Mutations in a minibinder against an NlpC/P60 protein

The target is an NlpC/P60 domain-containing protein from Alcaligenaceae.

Target sequence: MRFFNPAGSSVAMQRWHEKYVGLPYIPGSGDCAALAERVAREVFGKTIGLPAGHASTYREQAKQILELRDSYARKIDKPVDGCPVLLIGRGRLCHIGVMCWISNEWFVLHANQSFGAVTCERLRDLTRIHWKVENFYEWV

Starting binder sequence: QNLDLGFYYKMPEAKRYNIYKVVKYELEEGMTKKEIVEDLRKPLKELSKKQAESIADYVKAQQ

Predicted structure:
């Protein structure tokens, strides 16, 4: 699979994830949800209206994410390009990413705190480092 | 100039892409090479200063 192009791509060859990859991570609750909402709005024309969130602990963050899931999303069996995905990590950490179909493989676009930026990683690489897909979703 | 990027091309493709895009963004924001190198080495502790400098020089040359 090839998605690295230092010379640039034609407009017809560009993927929507390129707009977001490399943007700085801004700490705070809802950063991962805010990115997913932004992609839905800017790329897919969907207005969701997520409430502003501010969580001071990972437990509060997880609770907030699950409440957003229950109120604004419906689970789907198979991923769709641009759909949110809920990932569960070690210590039951909750994280929201956006599914991205690149060159016949699923990637996850997400606000990556450890990297300090928005990154795009293969789903299988995330599962190898202990992030489990809880489910794929669609905004309602 | 002769850049040693062997270490960079041994990284998985997605990791190279993410690094490239972060450095590109920081160059576009007007960050200095020193600032970019420091910023890269925070999450990528395995990078030497020289390796981070080589990445920054490489990305700049591609612009």
């Amino acid at each position: 699979m090839r998605f690295f192009n230092p010379a640039g791509s034609s407009v017809a060859m560009q993927r929507w994830h390129e707009k977001y990859v490399g943007l700085p991570y801004i700490p705070g609750s809802g950063d991962c949800a805010a990115l997913a909402e932004r992609v839905a709005r800017e790329v897919f024309g969907k207005t969701i209206g997520l409430p502003a969130g501010h969580a001071s602990t990972y437990r509060e963050q997880a609770k907030q994410i699950l409440e957003l899931r229950d109120s604004y999303a419906r689970k789907i069996d198979k991923p769709v390009d641009g759909c949110p995905v809920l990932l569960i990590g070690r210590g039951r950490l909750c994280h929201i990413g956006v599914m991205c179909w690149i060159s016949n493989e699923w990637f996850v676009l997400h606000a990556n705190q450890s990297f300090g930026a928005v990154t795009c990683e293969r789903l299988r690489d995330l599962t190898r480092i202990h992030w489990k897909v809880e489910n794929f979703y669609e905004w309602v | 100039q002769n850049l040693d990027l062997g270490f960079y091309y041994k990284m998985p493709e997605a990791k190279r892409y993410n690094i490239y895009k972060v450095v590109k963004y920081e160059l576009e924001e007007g960050m200095t090479k020193k600032e970019i190198v420091e910023d890269l080495r925070k999450p990528l502790k395995e990078l030497s200063k020289k390796q981070a400098e080589s990445i920054a020089d490489y990305v700049k040359a591609q612009q």

All structures here are predicted, and every outcome is computed from the modelled interface rather than measured.

The first design combines Y17T and Y20V in the binder's second helix, and it ranks far worse than the start. Binder Tyr17 originally lies against target Phe3, Phe4, His17 and Val21, with binder Tyr20 also touching Phe4. With two small, branched side chains in their place, the binder cannot be placed reliably. Lost aromatic surface is a likely cause, though the two effects cannot be separated.

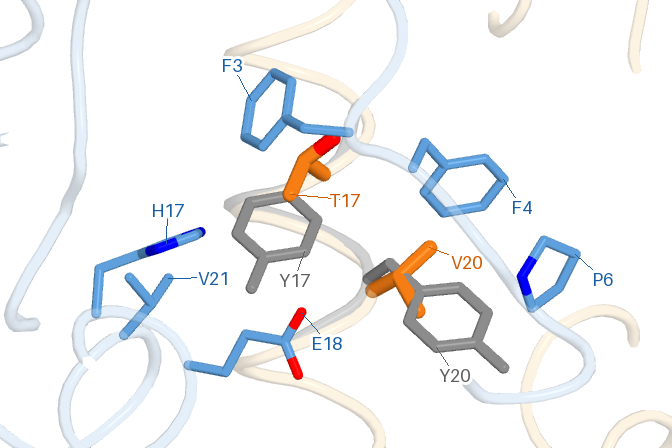
Y17T and Y20V on the earlier pose, with old side chains gray, new ones orange, and target residues including Phe3, Phe4 and His17 blue. Each close-up shows one of several predicted models, with close polar atoms joined by dashes; only those that persist from model to model count as bonds in the text.

K50R, in the fourth helix, leaves predicted binding essentially unchanged. Neither lysine nor arginine keeps a contact with the target here, and the charge is the same. Binder Asn18 slips away from target Phe115 at no apparent cost, and the starting sequence is kept.

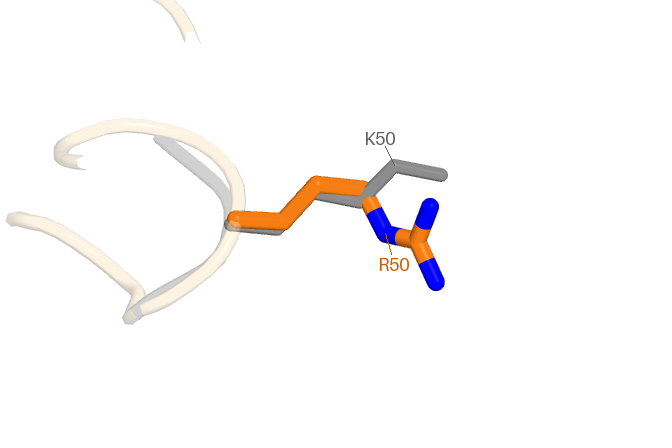
K50R, with no target residue near enough to draw.

With Y25I, in the second helix, computed binding drops sharply. The tyrosine rests against Leu23 and Pro24 in a target loop, whereas the isoleucine design has no dependable docking position. Aromatic rings often stack well on proline, so being hydrophobic is probably not enough here.

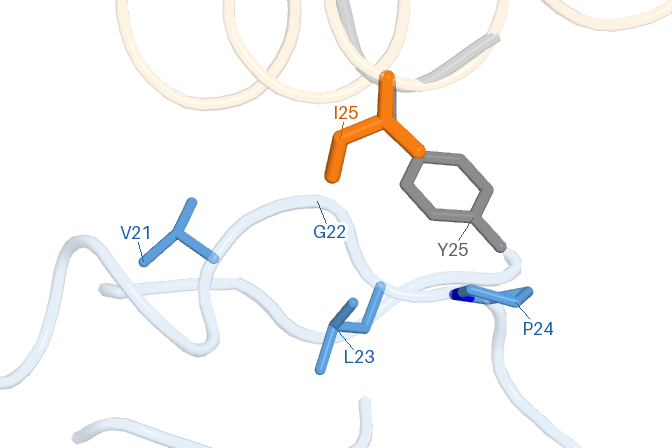
Y25I on the earlier pose, beside target Val21, Gly22, Leu23 and Pro24.

A14V, also in the second helix, comes out ahead in the prediction. Alanine touches target Phe3, while valine reaches Phe107 and Arg122 on the target's strands, suggesting that its extra methyl groups fill spare room. Elsewhere, binder Asn18 gains a hydrogen bond to target Glu121 and loses touch with Phe115, and binder Tyr25 picks up target Gly22. This becomes the best design so far, and A14V is carried forward.

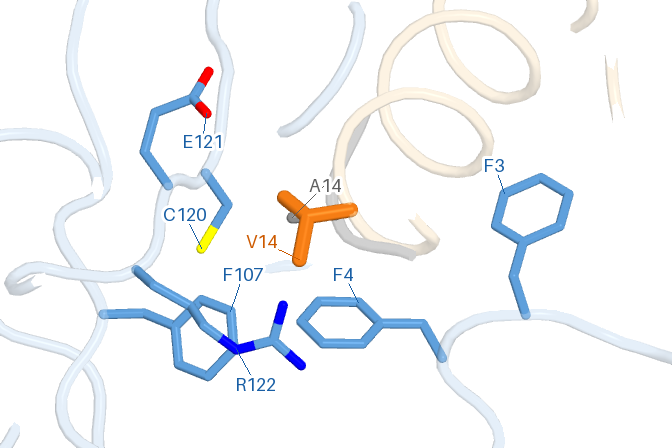
A14V among target Phe3, Phe107, Glu121 and Arg122.

Pairing R16Q in the second helix with L44V in the loop after the third gives about the same rank as the best design so far. Glutamine gives up the arginine's contact with target Phe3, valine meets target Phe115 as leucine does, and binder Asn18 regains Phe115. Both mutations appear tolerated, unless their effects cancel, and the pair is not kept.

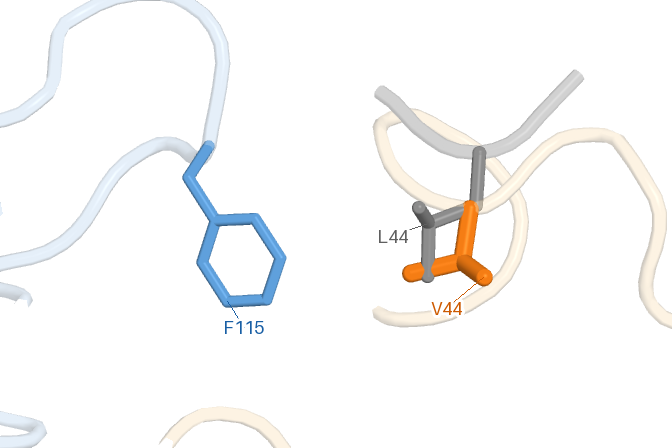
L44V next to target Phe115.

Y17H puts the design far behind in the prediction. Tyrosine spans target Phe3, Phe4, His17 and Val21, but with histidine the binder's placement becomes uncertain. This single mutation shows that binder Tyr17 matters in its own right, presumably because a smaller, more polar ring cannot cover that largely hydrophobic patch.

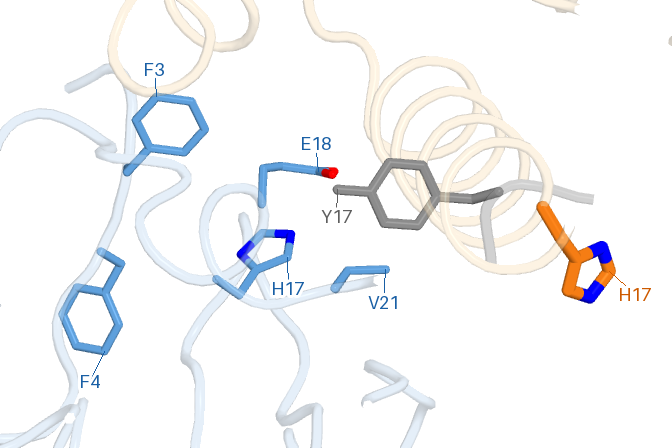
Y17H with target Phe3, Phe4, His17, Glu18 and Val21.

The next design carries E13L in the second helix and L44W in the loop, and predicted binding is greatly reduced. In the best design so far, binder Glu13 forms a salt bridge with target Arg122, and binder Leu44 sits against target Phe115. The mutant gives no trustworthy complex, which could reflect the missing charge, the bulky tryptophan or both.

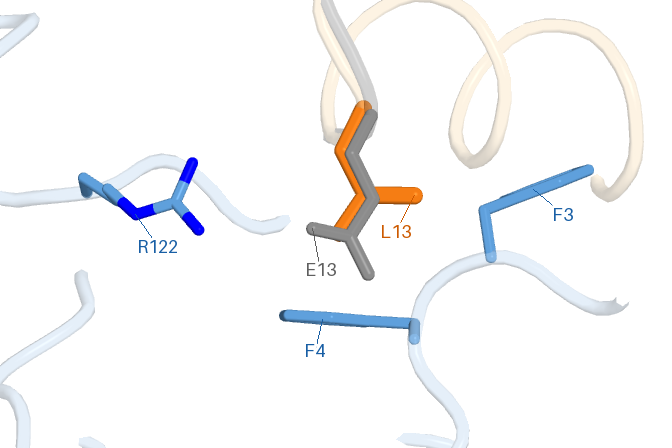
E13L on the earlier pose, near target Phe3, Phe4 and Arg122.

Computed binding holds steady with N2P, in the loop at the binder's N terminus. Neither residue engages the target consistently, so stiffening the backbone here seems to matter little. The mutation is not carried forward.

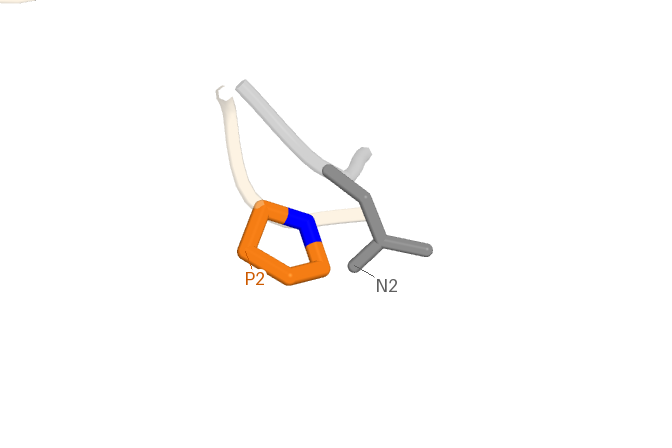
N2P, with the old binder overlaid on the new pose and no target residue close enough to show.

R16W ranks far worse than the best design so far. The arginine leans on target Phe3, and although tryptophan might seem a natural partner for that ring, no convincing bound arrangement emerges. Since glutamine appears tolerated here, the trouble is more likely the large, rigid indole than the loss of arginine.

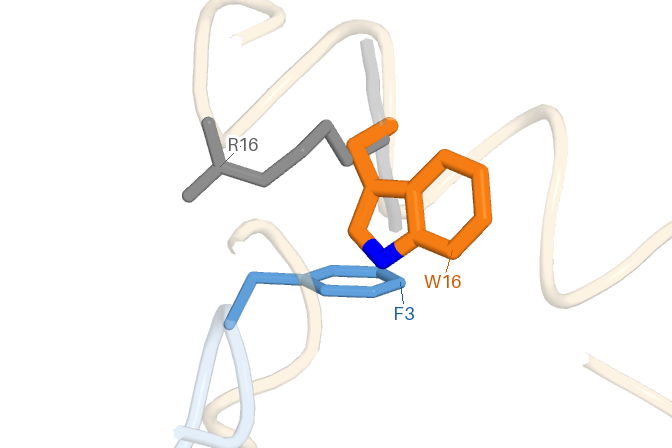
R16W on the earlier pose, beside target Phe3.

When R16A and Y25A are made together, computed binding goes down steeply. The alanines remove the side chains that meet target Phe3 and the target's Gly22, Leu23 and Pro24, respectively, and the binder's position is left in doubt. Given Y25I, losing the tyrosine may be enough to explain this, but R16A could contribute.

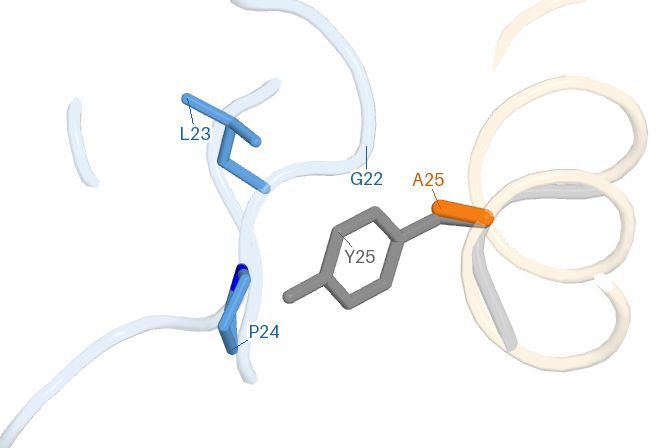
Y25A on the earlier pose, facing target Gly22, Leu23 and Pro24.

A design with Y17L and K21Y, a turn apart on the second helix, comes out far behind in the prediction. It replaces both the tyrosine on the patch around target Phe3 and Phe4 and a lysine that lies along target Val21 and hydrogen bonds to the backbone of Glu18. The resulting complex is too uncertain to interpret. This fits a need for binder Tyr17, while leaving the effect of K21Y unknown.

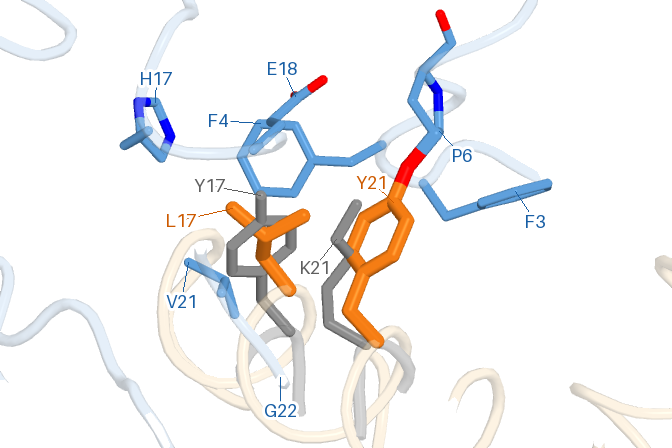
Y17L and K21Y with target Phe3, Phe4, His17, Glu18 and Val21.

R16Q is next combined with P43K in the third helix, and predicted binding is greatly improved. Glutamine leaves target Phe3 and only grazes Arg2 and Phe4, while lysine keeps the proline's contact with target Phe115. Binder Glu13 gains a hydrogen bond to the backbone of target Phe3, and binder Val22 loosens from target Phe115.

These modest shifts do not readily explain so large a gain. Replacing proline may relax the helix while lysine's aliphatic stem still covers the ring, but neither mutation is tested alone, so the credit belongs to the pair. Both join A14V in the best design so far.

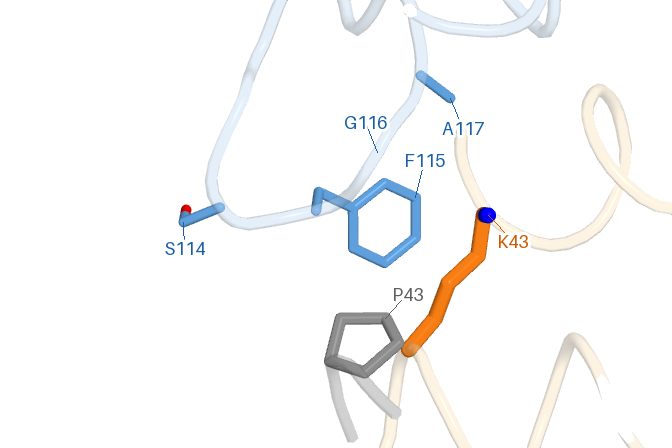
P43K beside target Ser114, Phe115, Gly116 and Ala117.

On this new background, E13I with V22I, both in the second helix, ranks far worse. Binder Glu13 contacts target Arg2 and Phe3 and hydrogen bonds to the Phe3 backbone, whereas isoleucine cannot make that bond and merely brushes Phe3, Phe4 and Arg122. Binder Ile22 sits more firmly than valine against target Gly22, Phe115 and Ala117, but binder Tyr25 loses Gly22. The added packing apparently fails to offset the losses.

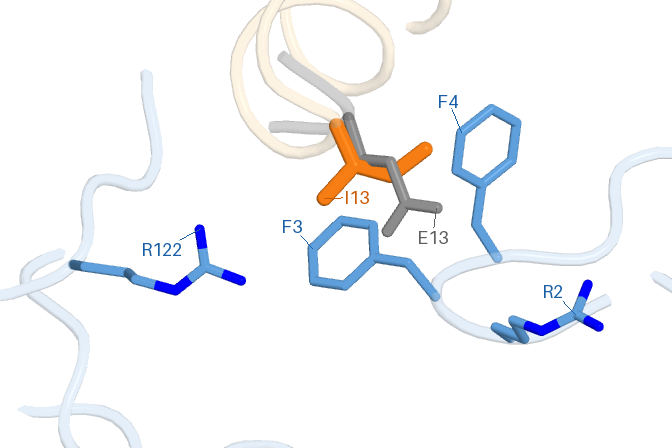
E13I with target Arg2, Phe3, Phe4 and Arg122.

E13D leaves predicted binding about where it is. The shorter acid gives up target Arg2, but keeps the Phe3 contact and backbone hydrogen bond and forms a salt bridge with Arg122. Binder Tyr20 meanwhile loses target Pro6. Either carboxylate seems to serve, and glutamate stays.

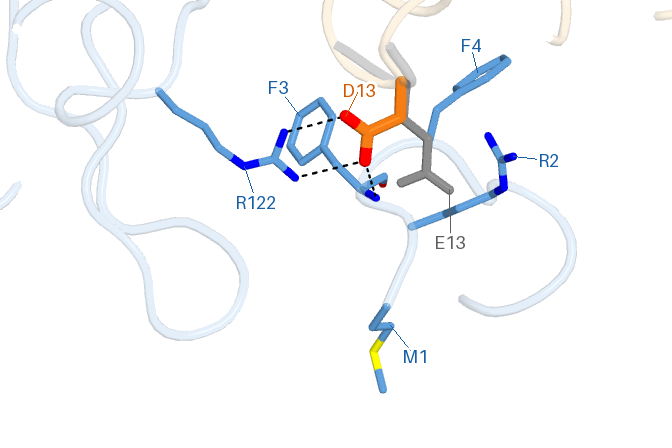
E13D near target Arg2, Phe3, Phe4 and Arg122.

Together, E13D and Q16F come out behind in the prediction. Phenylalanine settles against target Phe3, where glutamine only skims its neighbours. Aspartate again pairs with target Arg122 but now lacks the hydrogen bond to Phe3. Binder Lys43 gains a hydrogen bond to the backbone of target Phe115, and binder Tyr25 loses target Gly22. Because E13D alone is neutral, Q16F is the likelier cause, echoing the aromatic substitution in R16W.

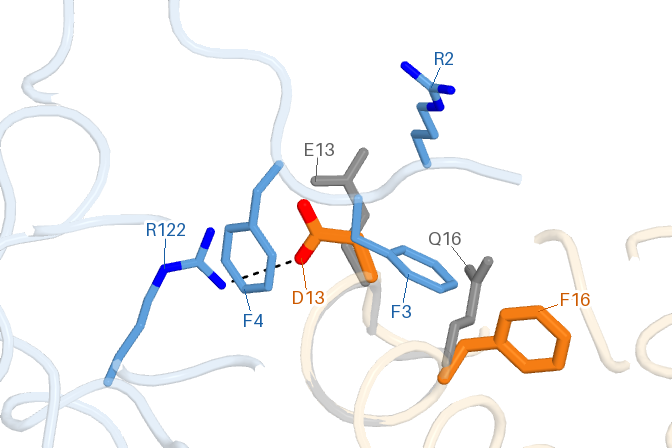
E13D and Q16F with target Arg2, Phe3, Phe4 and Arg122.

With V22I alone, computed binding goes down. Valine sits just within reach of target Gly22, Phe115 and Ala117, while isoleucine presses on the latter two, and binder Lys43 gains a hydrogen bond to the target's Phe115 backbone. The contacts do not account for the decline. It is smaller than with E13I included, which suggests that losing the acid carries its own cost.

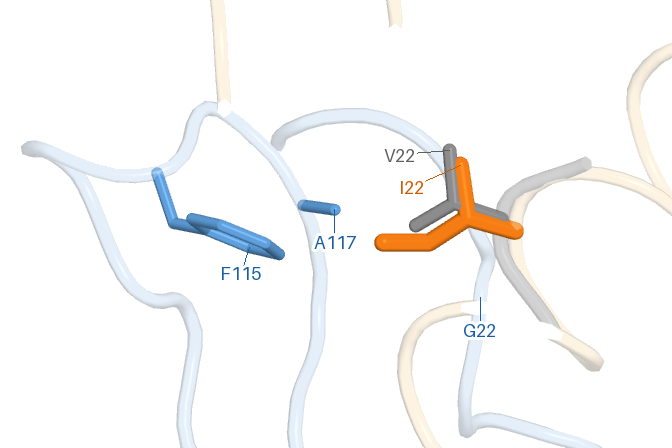
V22I facing target Gly22, Phe115 and Ala117.

N18F, in the second helix, ranks far worse than the best design so far. The asparagine lies against target Thr119 and hydrogen bonds to Glu121 and the backbone of Cys120. With phenylalanine, the prediction finds no reliable binding mode, plausibly because the ring is too bulky and offers this strand no hydrogen-bonding partner.

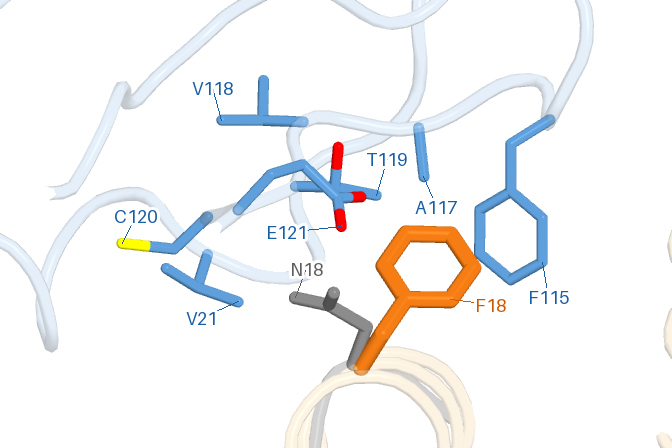
N18F on the earlier pose, near target Phe115, Thr119, Cys120 and Glu121.

The best design overall carries A14V, R16Q and P43K. It ranks far better than the start, and its interface is predicted with confidence.

Final binder sequence: QNLDLGFYYKMPEVKQYNIYKVVKYELEEGMTKKEIVEDLRKKLKELSKKQAESIADYVKAQQ

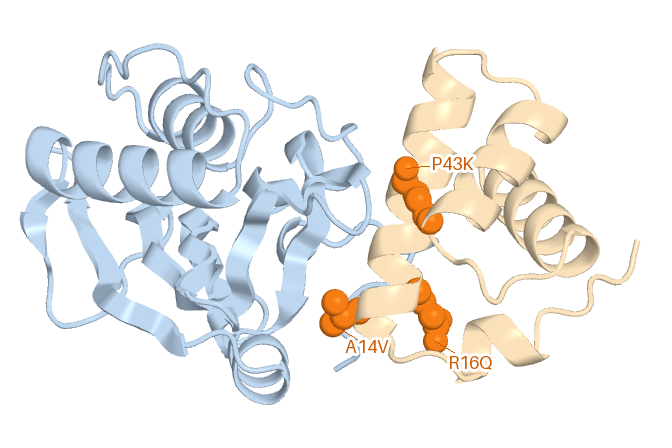
The final complex, with the target pale blue, the binder pale orange and the side chains changed by A14V, R16Q and P43K as orange spheres.

Against this target, the predictions favor a binder whose second helix presents two well-placed tyrosines. Tyr17 covers target Phe3, Phe4 and Val21 and hydrogen bonds to His17 and Glu18, while Tyr25 lies over target Gly22, Leu23 and Pro24. A compact hydrophobic residue at binder position 14, valine rather than alanine, fits among target Phe3, Phe107 and Arg122.

The favored polar groups on the binder are an acid at position 13 for the target's Phe3 backbone or Arg122, and Asn18 for the target strand from Thr119 to Glu121. Binder Lys21 pairs with target Glu18, binder Tyr20 touches target Pro6, and binder Lys43 and Leu44 meet target Phe115, though none of these four is tested alone. Lys43 is favored in combination with Gln16.

The predictions argue against shrinking binder Tyr17 or Tyr25, putting aromatic rings at positions 16 or 18, making position 13 hydrophobic, or enlarging Val22 to isoleucine. As positions 16 and 22 show, closer hydrophobic contact does not by itself improve predicted binding.